Scientist: How does a nanobody grip a site made largely of alanines, glycines and exposed backbone, with a few charged side chains among them? The target is a Pseudomonas resolvase/invertase-type recombinase catalytic domain-containing protein.

Target sequence: MTIFAYVRATATHPSGDAQRNEIAAAHRVERWFKDVELGESTSILELPGFSELFKLARKGDTVIVYANECLGSSVRAFLQALEALQKRGVQVMSVQGGDLSAFGRQVFRTLNSIARLRDTVRGAR

Starting nanobody, numbered sequentially along the chain: QVQLVESGGGLVQAGGTLKLSCAASGSISSLNAMAWYRQAPGKQRELVASIYKDGDTYYADSVKGRFTISKDNAENTLYLRMNSLKPEDTAVYYCKAFRLVGGRLLQYWGQGTQVTVSS

Co-folded model of the target and the binder:
Amino acid sequence: MTIFAYVRATATHPSGDAQRNEIAAAHRVERWFKDVELGESTSILELPGFSELFKLARKGDTVIVYANECLGSSVRAFLQALEALQKRGVQVMSVQGGDLSAFGRQVFRTLNSIARLRDTVRGAR
Amino acid sequence: QVQLVESGGGLVQAGGTLKLSCAASGSISSLNAMAWYRQAPGKQRELVASIYKDGDTYYADSVKGRFTISKDNAENTLYLRMNSLKPEDTAVYYCKAFRLVGGRLLQYWGQGTQVTVSS
């Protein structure tokens, strides 16, 4: 079991050093990864730091971020990143937001229920 | 709920040594981490050092080699031994505890203790 941290400086969040310090205060991080916000929306899976983290992370590992926005600037981008990690059995936690894997499981369960309801209404067979 | 009370601050000459204590109101052995922060006049509060549940430690670059963080689980007390003190170490020092409950990171602050290093 390895604890990773991912730092992504953005216009709305503290500098990468400040994020690192807040994560390190609370969590014993073994490996650190970092990306710089470029202003345009880019898939996190294409960013160098996250891509390297994603190649190394395995079932039972944990990824710590400062806040939800570090995984994506939109709800869709955030959920895609979270789903990719969850499929590998990687737990995701945020200093500000808590256990993001538990949150993700709850969201996906809800979306499943909505999709099932929509199939019933549309008469899908 | 964790209450934290710092003590051991005071006035010391440059090059001197001081040991800070932080007494916790409950068991510290289950805490995810405990940390010391400091805030100098006109500056933002900054991390000084952390100690984790397994006893491993983390230090800010400005204090590495001079400060030592430790804890005593039996006494529920966190310590910071500060050697080779410099005027730049003058600040209010705060104890902080991190409790991980059901995936939530609960955070508790002490009230602080003043450290003043004279030249």

Colleague: The structures and binding effects discussed here are all computed, and none is measured.

Scientist: The first trial pairs Leu100Ala with Gly103Leu in the binder's CDR3. Leu100 rests on target Met93, and Gly103 shares a backbone hydrogen bond with target Asp99. What happens?

Colleague: The ranking hardly moves, so the starting sequence remains the working design. Ala100 has no steady contact, while Leu103 trades the hydrogen bond for packing against target Gln91, Met93 and Asp99. Gains and losses may cancel.

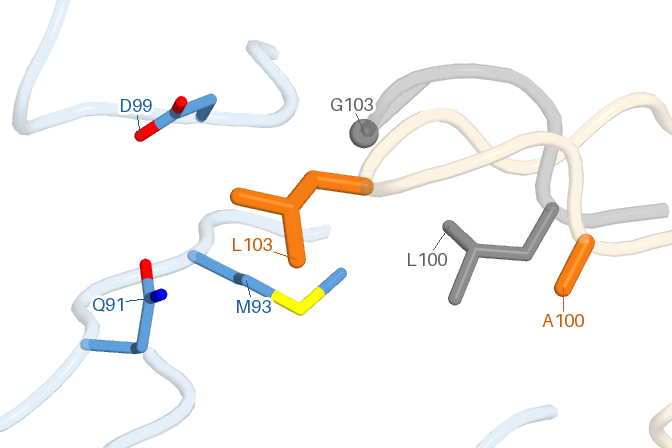
Leu100Ala and Gly103Leu with target Gln91, Met93 and Asp99, showing old side chains in gray, new ones in orange and target residues in blue. Here and below, any dashes link polar atoms that lie close in one sampled model; the text follows the consensus of the predictions, so the two can differ.

Scientist: What about Asn32Tyr in CDR1 with Tyr52Asn in CDR2? Asn32 hydrogen-bonds to target Ala26's backbone. Tyr52 bonds to the backbone of target Ala24 and His27, and lies against both and Arg28.

Colleague: The pair ranks far lower, with no reliable binding pose. Asparagine probably cannot match tyrosine's reach, though either substitution could be responsible.

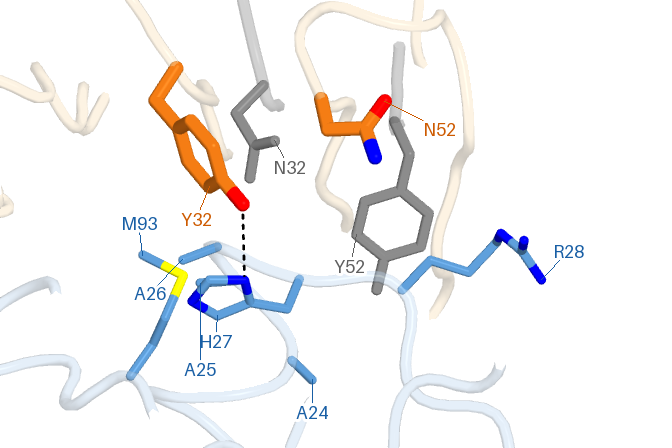
Asn32Tyr and Tyr52Asn with target Ala24 through Arg28 and Met93.

Scientist: And Asp54Glu with Phe98Trp? Asp54 in CDR2 forms a salt bridge with target Arg28, and Phe98 in CDR3 covers target Ala25 and Ala26.

Colleague: They are predicted to destabilize the complex greatly. Trp98 still covers both alanines, but Glu54 only grazes Arg28. The longer acid may misplace its charge, or the larger ring may fit poorly.

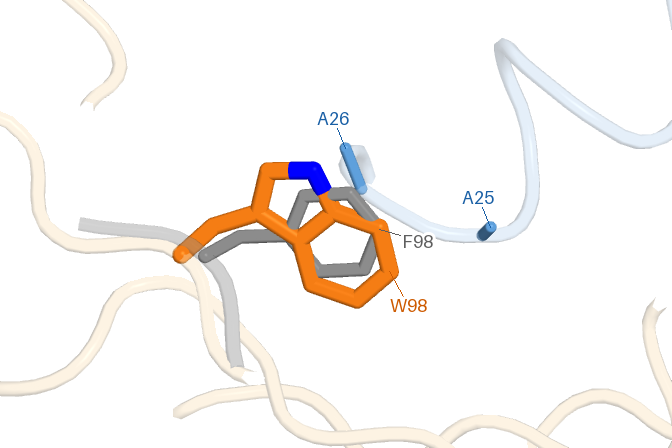
Phe98Trp with target Ala25 and Ala26.

Scientist: What does Asp54His do alone, at that same salt bridge to target Arg28?

Colleague: It ranks far lower, and the binder cannot be placed with confidence. A mostly neutral ring is presumably a poor replacement for a short acid facing arginine.

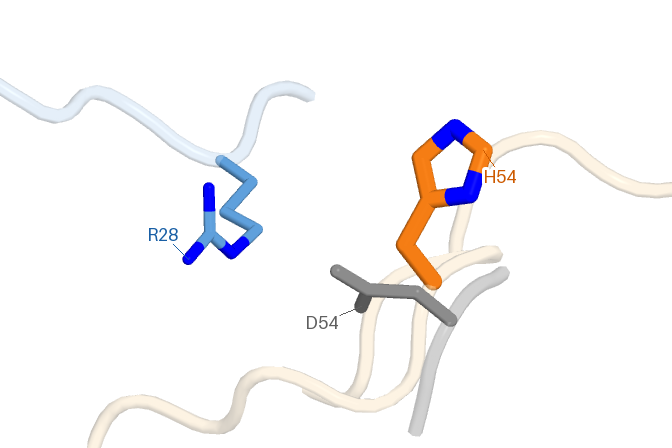
Asp54His overlaid on the earlier pose, with target Arg28.

Scientist: Ala35 in CDR1 only brushes target Ala25. How does Ala35Pro fare?

Colleague: It is predicted to stabilize the complex and enters the working design. Pro35 sits against Ala25, so its compact nonpolar ring probably fills space beside the target's methyl group.

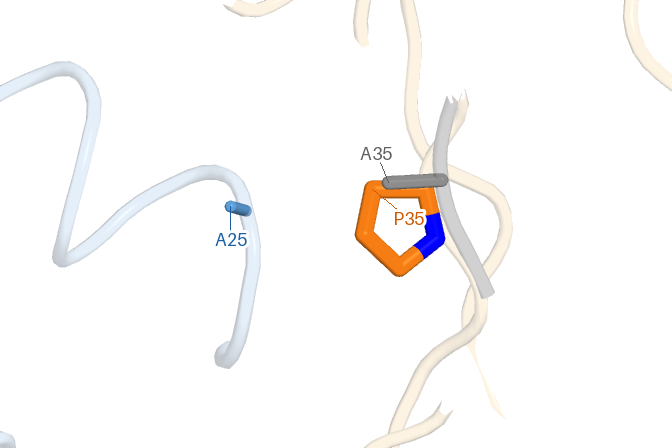
Ala35Pro with target Ala25.

Scientist: Next come Asn32Leu and Leu100Phe. Asn32 bonds to target Ala26's backbone, and Leu100 now scarcely reaches target Met93.

Colleague: This ranks higher, and both are kept. Phe100 lies against Met93, while Leu32 skims target Ala26 and His27. Binder Lys96 gains a salt bridge to target Glu22, Leu47 gains packing on target Ala24, and Tyr52 shifts its packing from target Ala24 to Ala26. Binder Asp54 loses its salt bridge. Better nonpolar coverage may help, but neither substitution can be credited alone.

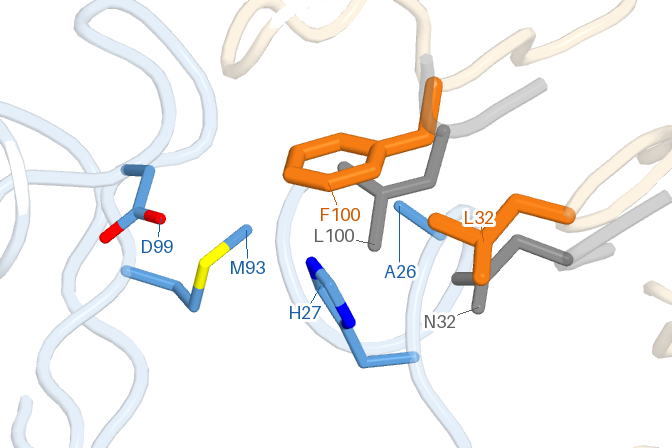
Asn32Leu and Leu100Phe with target Ala26, His27, Met93 and Asp99.

Scientist: What of Leu32Ile with Leu105Arg? Leu32 lightly touches target Ala26 and His27, and Leu105 in CDR3 rests on target Val95.

Colleague: The variant ranks lower. Ile32 grazes only Ala26, while Arg105 keeps the Val95 packing and bonds to its backbone. Contacts shift elsewhere: binder Asp54 regains its bridge and Tyr58 bonds to target Asn21, but Tyr37 loses its bond to target Glu22 and Leu47 leaves target Ala24. These mixed changes do not clearly explain the drop.

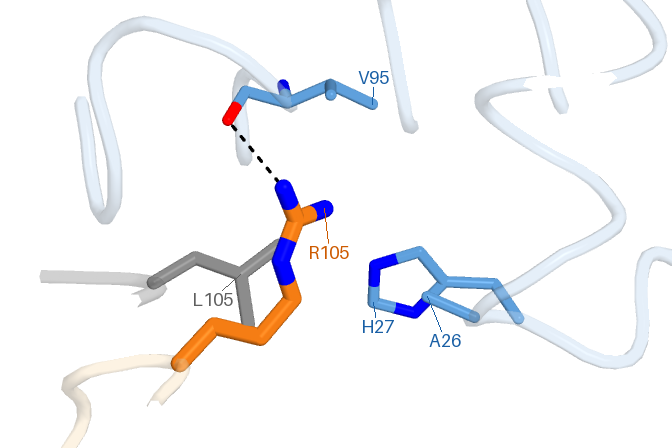
Leu105Arg with target Ala26, His27 and Val95.

Scientist: Take Tyr52Leu with Tyr58Met, both in CDR2. Tyr52 bonds to the target backbone at Ala24 and His27, and Tyr58 leans on target Ala24.

Colleague: Strong destabilization is predicted, and no dependable pose emerges. Leucine has no hydroxyl for those bonds, a likely cause, although Met58 may contribute.

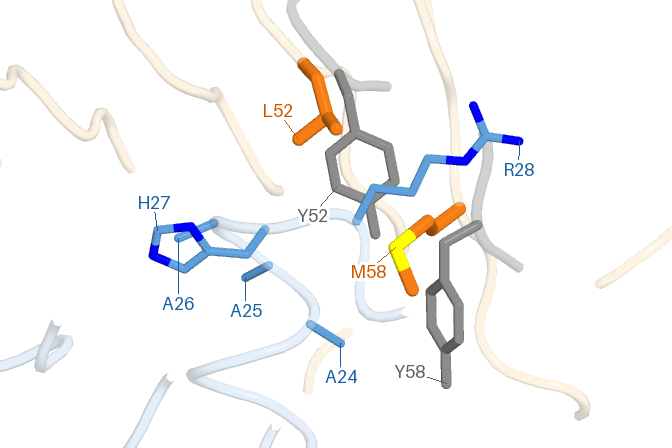
Tyr52Leu and Tyr58Met with target Ala24 through Arg28.

Scientist: And Phe98Asn, at the ring covering target Ala25 and Ala26?

Colleague: That ranks far lower, leaving the pose uncertain. A small polar amide probably cannot replace a well-fitted nonpolar face over the methyl groups.

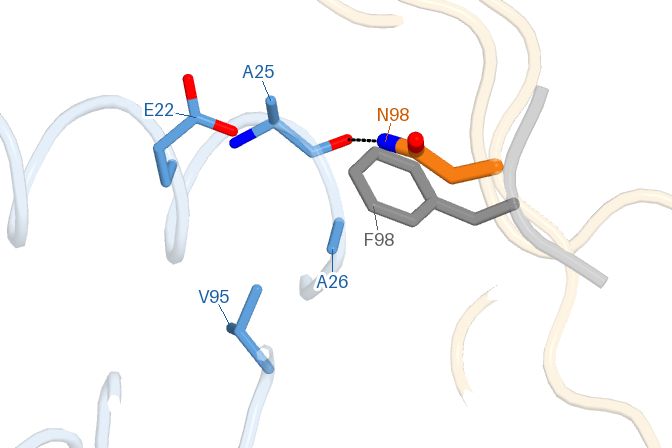
Phe98Asn with target Glu22, Ala25, Ala26 and Val95.

Scientist: Besides its hydrogen bonds, Tyr52 packs against target Ala26, His27 and Arg28. What follows from Tyr52Asp?

Colleague: By itself it is predicted to destabilize the complex severely, and no trustworthy pose results. Even with Arg28 nearby, a negative charge apparently cannot make up for the ring and hydroxyl.

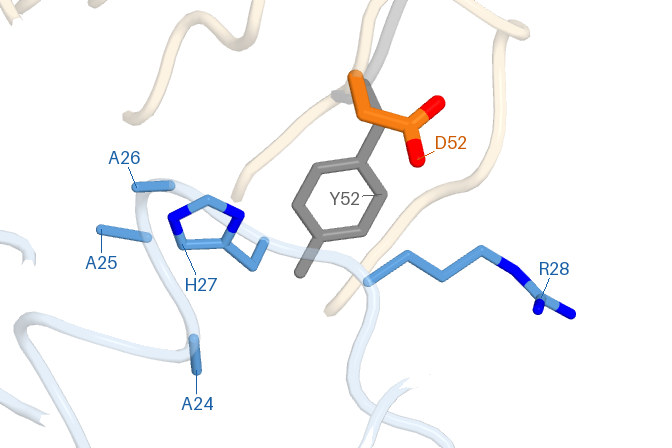
Tyr52Asp overlaid on the earlier pose, with target Ala24 through Arg28.

Scientist: How about Pro35Asn, where proline sits against target Ala25?

Colleague: It ranks far below the working design. The binder adopts a different pose, and Asn35 makes no lasting contact. This spot seems to prefer a compact nonpolar residue.

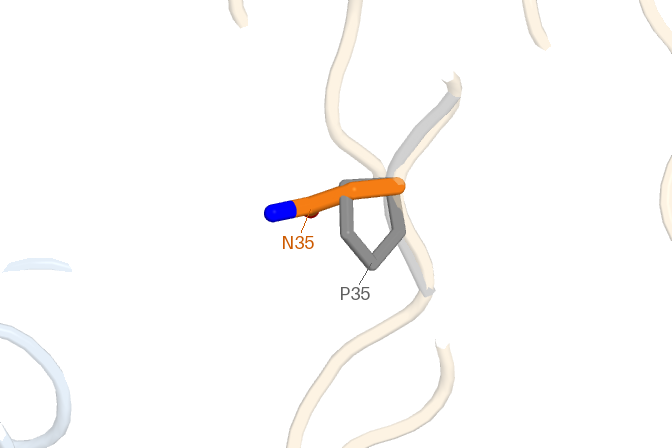
Pro35Asn with the old binder overlaid on the new pose, and no target residue near enough to be drawn.

Scientist: What happens with Tyr58Leu and Leu105Ala? Tyr58 leans on target Ala24, and Leu105 on target Val95.

Colleague: The ranking is about level, so the working design stays as it is. Leu58 still meets Ala24, while Ala105 only skims the target from Ser94 to Gly98. Binder Leu32 settles onto target Ala26 and His27, and Phe100 onto target Gly98, though Leu47 leaves target Ala24. Neither original side chain seems essential, perhaps because packing elsewhere compensates.

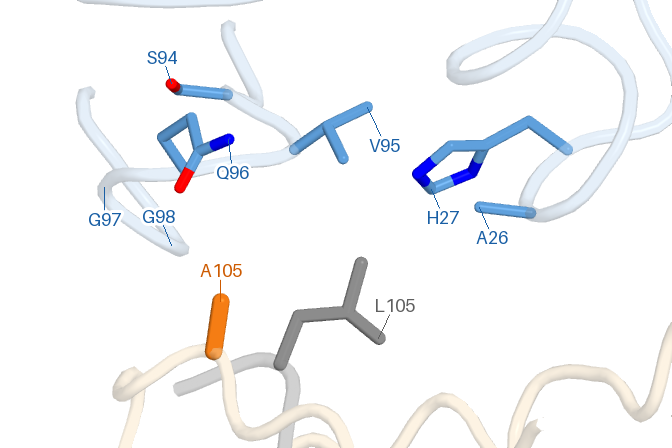
Leu105Ala with target Ala26, His27 and Ser94 through Gly98.

Scientist: Another trial combines Ala33Ile and Leu105Met. Ala33 in CDR1 meets target Ala26, and Leu105 meets target Val95.

Colleague: Together they rank much lower, with no convincing placement. Isoleucine may crowd a close alanine-to-alanine fit, but its effect is not separated from methionine's.

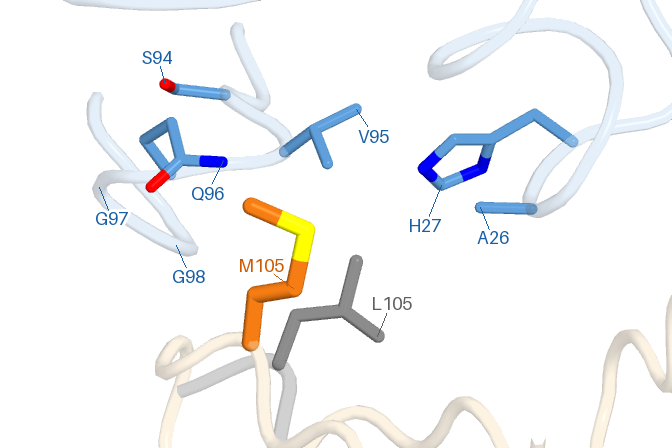
Leu105Met overlaid on the earlier pose, with target Ala26, His27 and Ser94 through Gly98.

Scientist: And Ala33Val with Tyr58Lys, at the residues lying against target Ala26 and Ala24 respectively?

Colleague: These are predicted to destabilize the complex sharply, and the pose is again unresolved. Both branched replacements for Ala33 accompany large drops, which suggests little spare room there. A lysine charge beside the target's methyl group could also be costly.

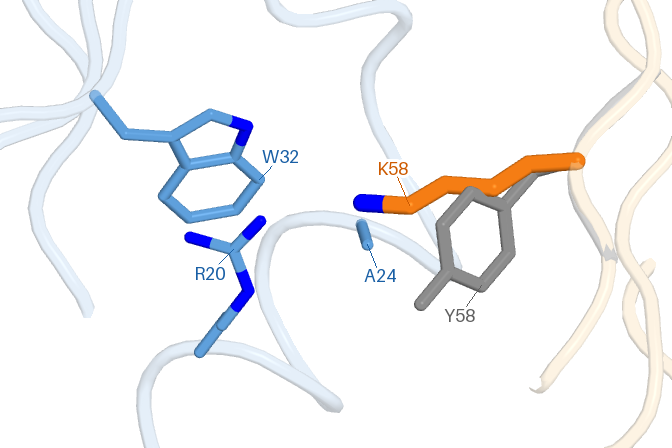
Tyr58Lys overlaid on the earlier pose, with target Arg20, Ala24 and Trp32.

Scientist: Consider Tyr52Ser with Leu105Val. Tyr52 holds the target backbone at Ala24 and His27, and Leu105 covers target Val95.

Colleague: The result ranks far lower and lacks a reliable pose. Serine has a hydroxyl, but is probably too short to deliver it to the same place, and it offers no ring for packing. Val105 may share the blame.

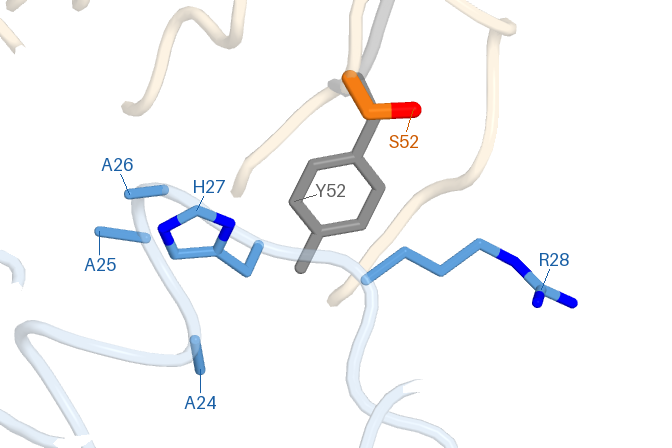
Tyr52Ser overlaid on the earlier pose, with target Ala24 through Arg28.

Scientist: How do Tyr52Trp and Phe100Leu fare? Tyr52 makes those same backbone bonds, and Phe100 lies against target Met93.

Colleague: They rank lower. Trp52 keeps the bond to target Ala24 and the packing on His27 and Arg28, but loses the His27 bond and the Ala26 contact. Leu100 hardly reaches Met93. Binder Asp54 regains its salt bridge and Gln107 bonds to target Val95's backbone, while Leu47 leaves target Ala24. Tryptophan seems to do only part of tyrosine's job, though the smaller residue at 100 may matter too.

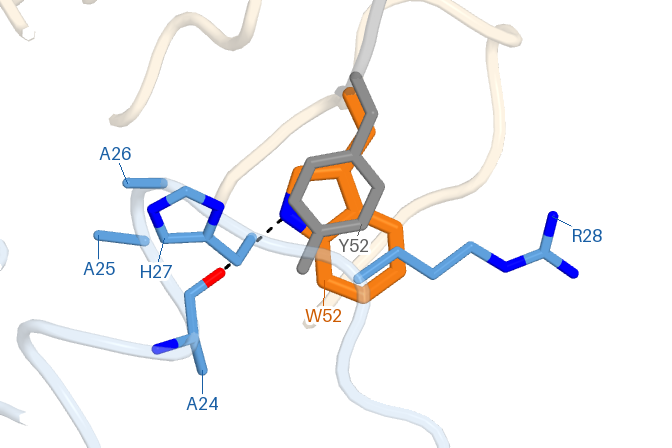
Tyr52Trp with target Ala24 through Arg28.

Scientist: What if Tyr52Trp comes with Phe98Leu, changing both the backbone-bonding tyrosine and the ring over target Ala25 and Ala26?

Colleague: That combination ranks far lower, and no pose is predicted with confidence. Since Trp52 retains a pose in the previous trial, losing the Phe98 ring plausibly adds to the damage, although Leu98 is not tested alone.

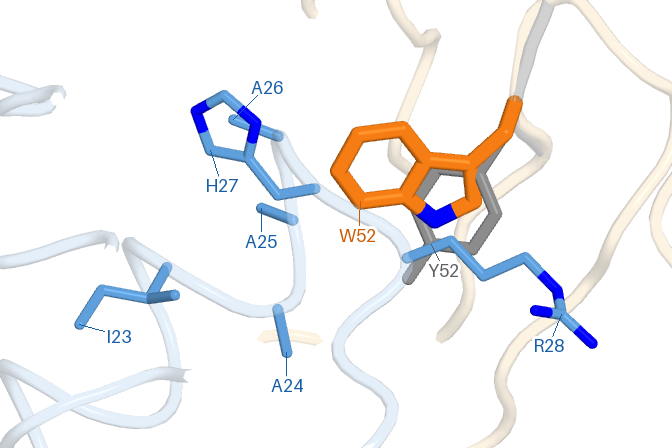
Tyr52Trp overlaid on the earlier pose, with target Ile23 through Arg28.

Scientist: And Gly103Leu with Gln107His, both in CDR3? Gly103 shares its backbone bond with target Asp99, and Gln107 just brushes target Val95 and Gln96.

Colleague: The pair is predicted to stabilize the complex, and both join the working design. Leu103 keeps the backbone bond and adds packing against target Asp99 and Ala102. His107 rests on Val95 and bonds to its backbone. Binder Leu32 also closes onto target Ala26 and His27, and Phe100 onto target Gly98. Fuller coverage of the target's loop probably helps. Gly103Leu brings no net gain alongside Leu100Ala in the first trial, so its value may depend on its neighbours, and neither substitution earns sole credit.

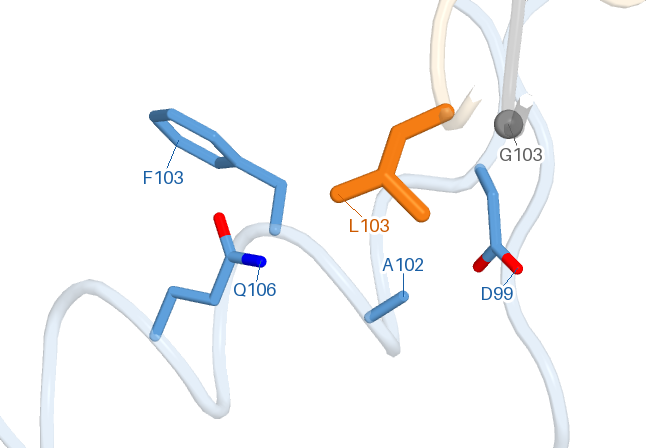
Gly103Leu with target Asp99, Ala102, Phe103 and Gln106.

Scientist: Which design comes out best overall?

Colleague: The one carrying Asn32Leu, Ala35Pro, Leu100Phe, Gly103Leu and Gln107His. It ranks far higher than the starting nanobody, and its interface is predicted with confidence.

Final sequence: QVQLVESGGGLVQAGGTLKLSCAASGSISSLLAMPWYRQAPGKQRELVASIYKDGDTYYADSVKGRFTISKDNAENTLYLRMNSLKPEDTAVYYCKAFRFVGLRLLHYWGQGTQVTVSS

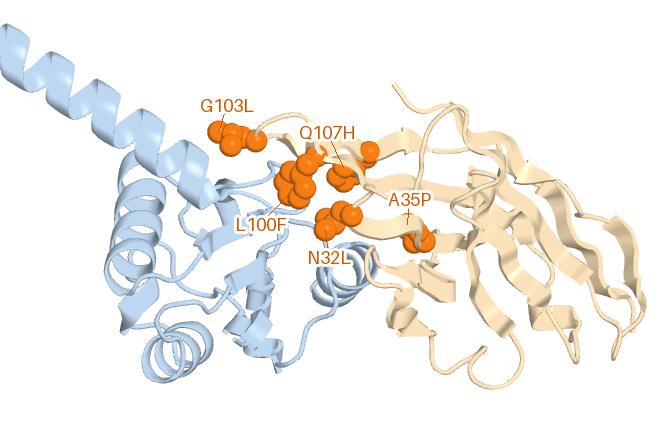
The whole final complex, with the target in pale blue, the binder in pale orange and the side chains that differ from the start as orange spheres.

Scientist: So what does this target want from a binder?

Colleague: The predictions favor close nonpolar cover for its alanines, together with hydrogen bonds to its exposed backbone. Around target Ala24 to Ala26, that means a small Ala33, a compact Pro35 and the Phe98 ring on the binder, supported by Leu32 and Leu47. Binder Tyr52 supplies both a ring for packing and a hydroxyl for the backbone, and Ser50 adds another backbone bond.

The target's charges are met by complementary partners: binder Asp56 pairs with target Arg28, and binder Lys96 and Tyr37 engage target Glu22. Aspartate is also favored at binder position 54, although its salt bridge is absent from the final design, so that contact may not be the whole reason.

Along the target's Val95 to Ala102 stretch, the predictions favor substantial CDR3 side chains, namely Phe100, Leu103 and His107, with backbone bonds to target Val95 and Asp99. Binder positions 58 and 105 show some latitude, accepting leucine and alanine together. The predictions argue against replacing Tyr52 or Phe98, against a polar amide at 35 and, on the evidence of paired substitutions only, against branched side chains at 33.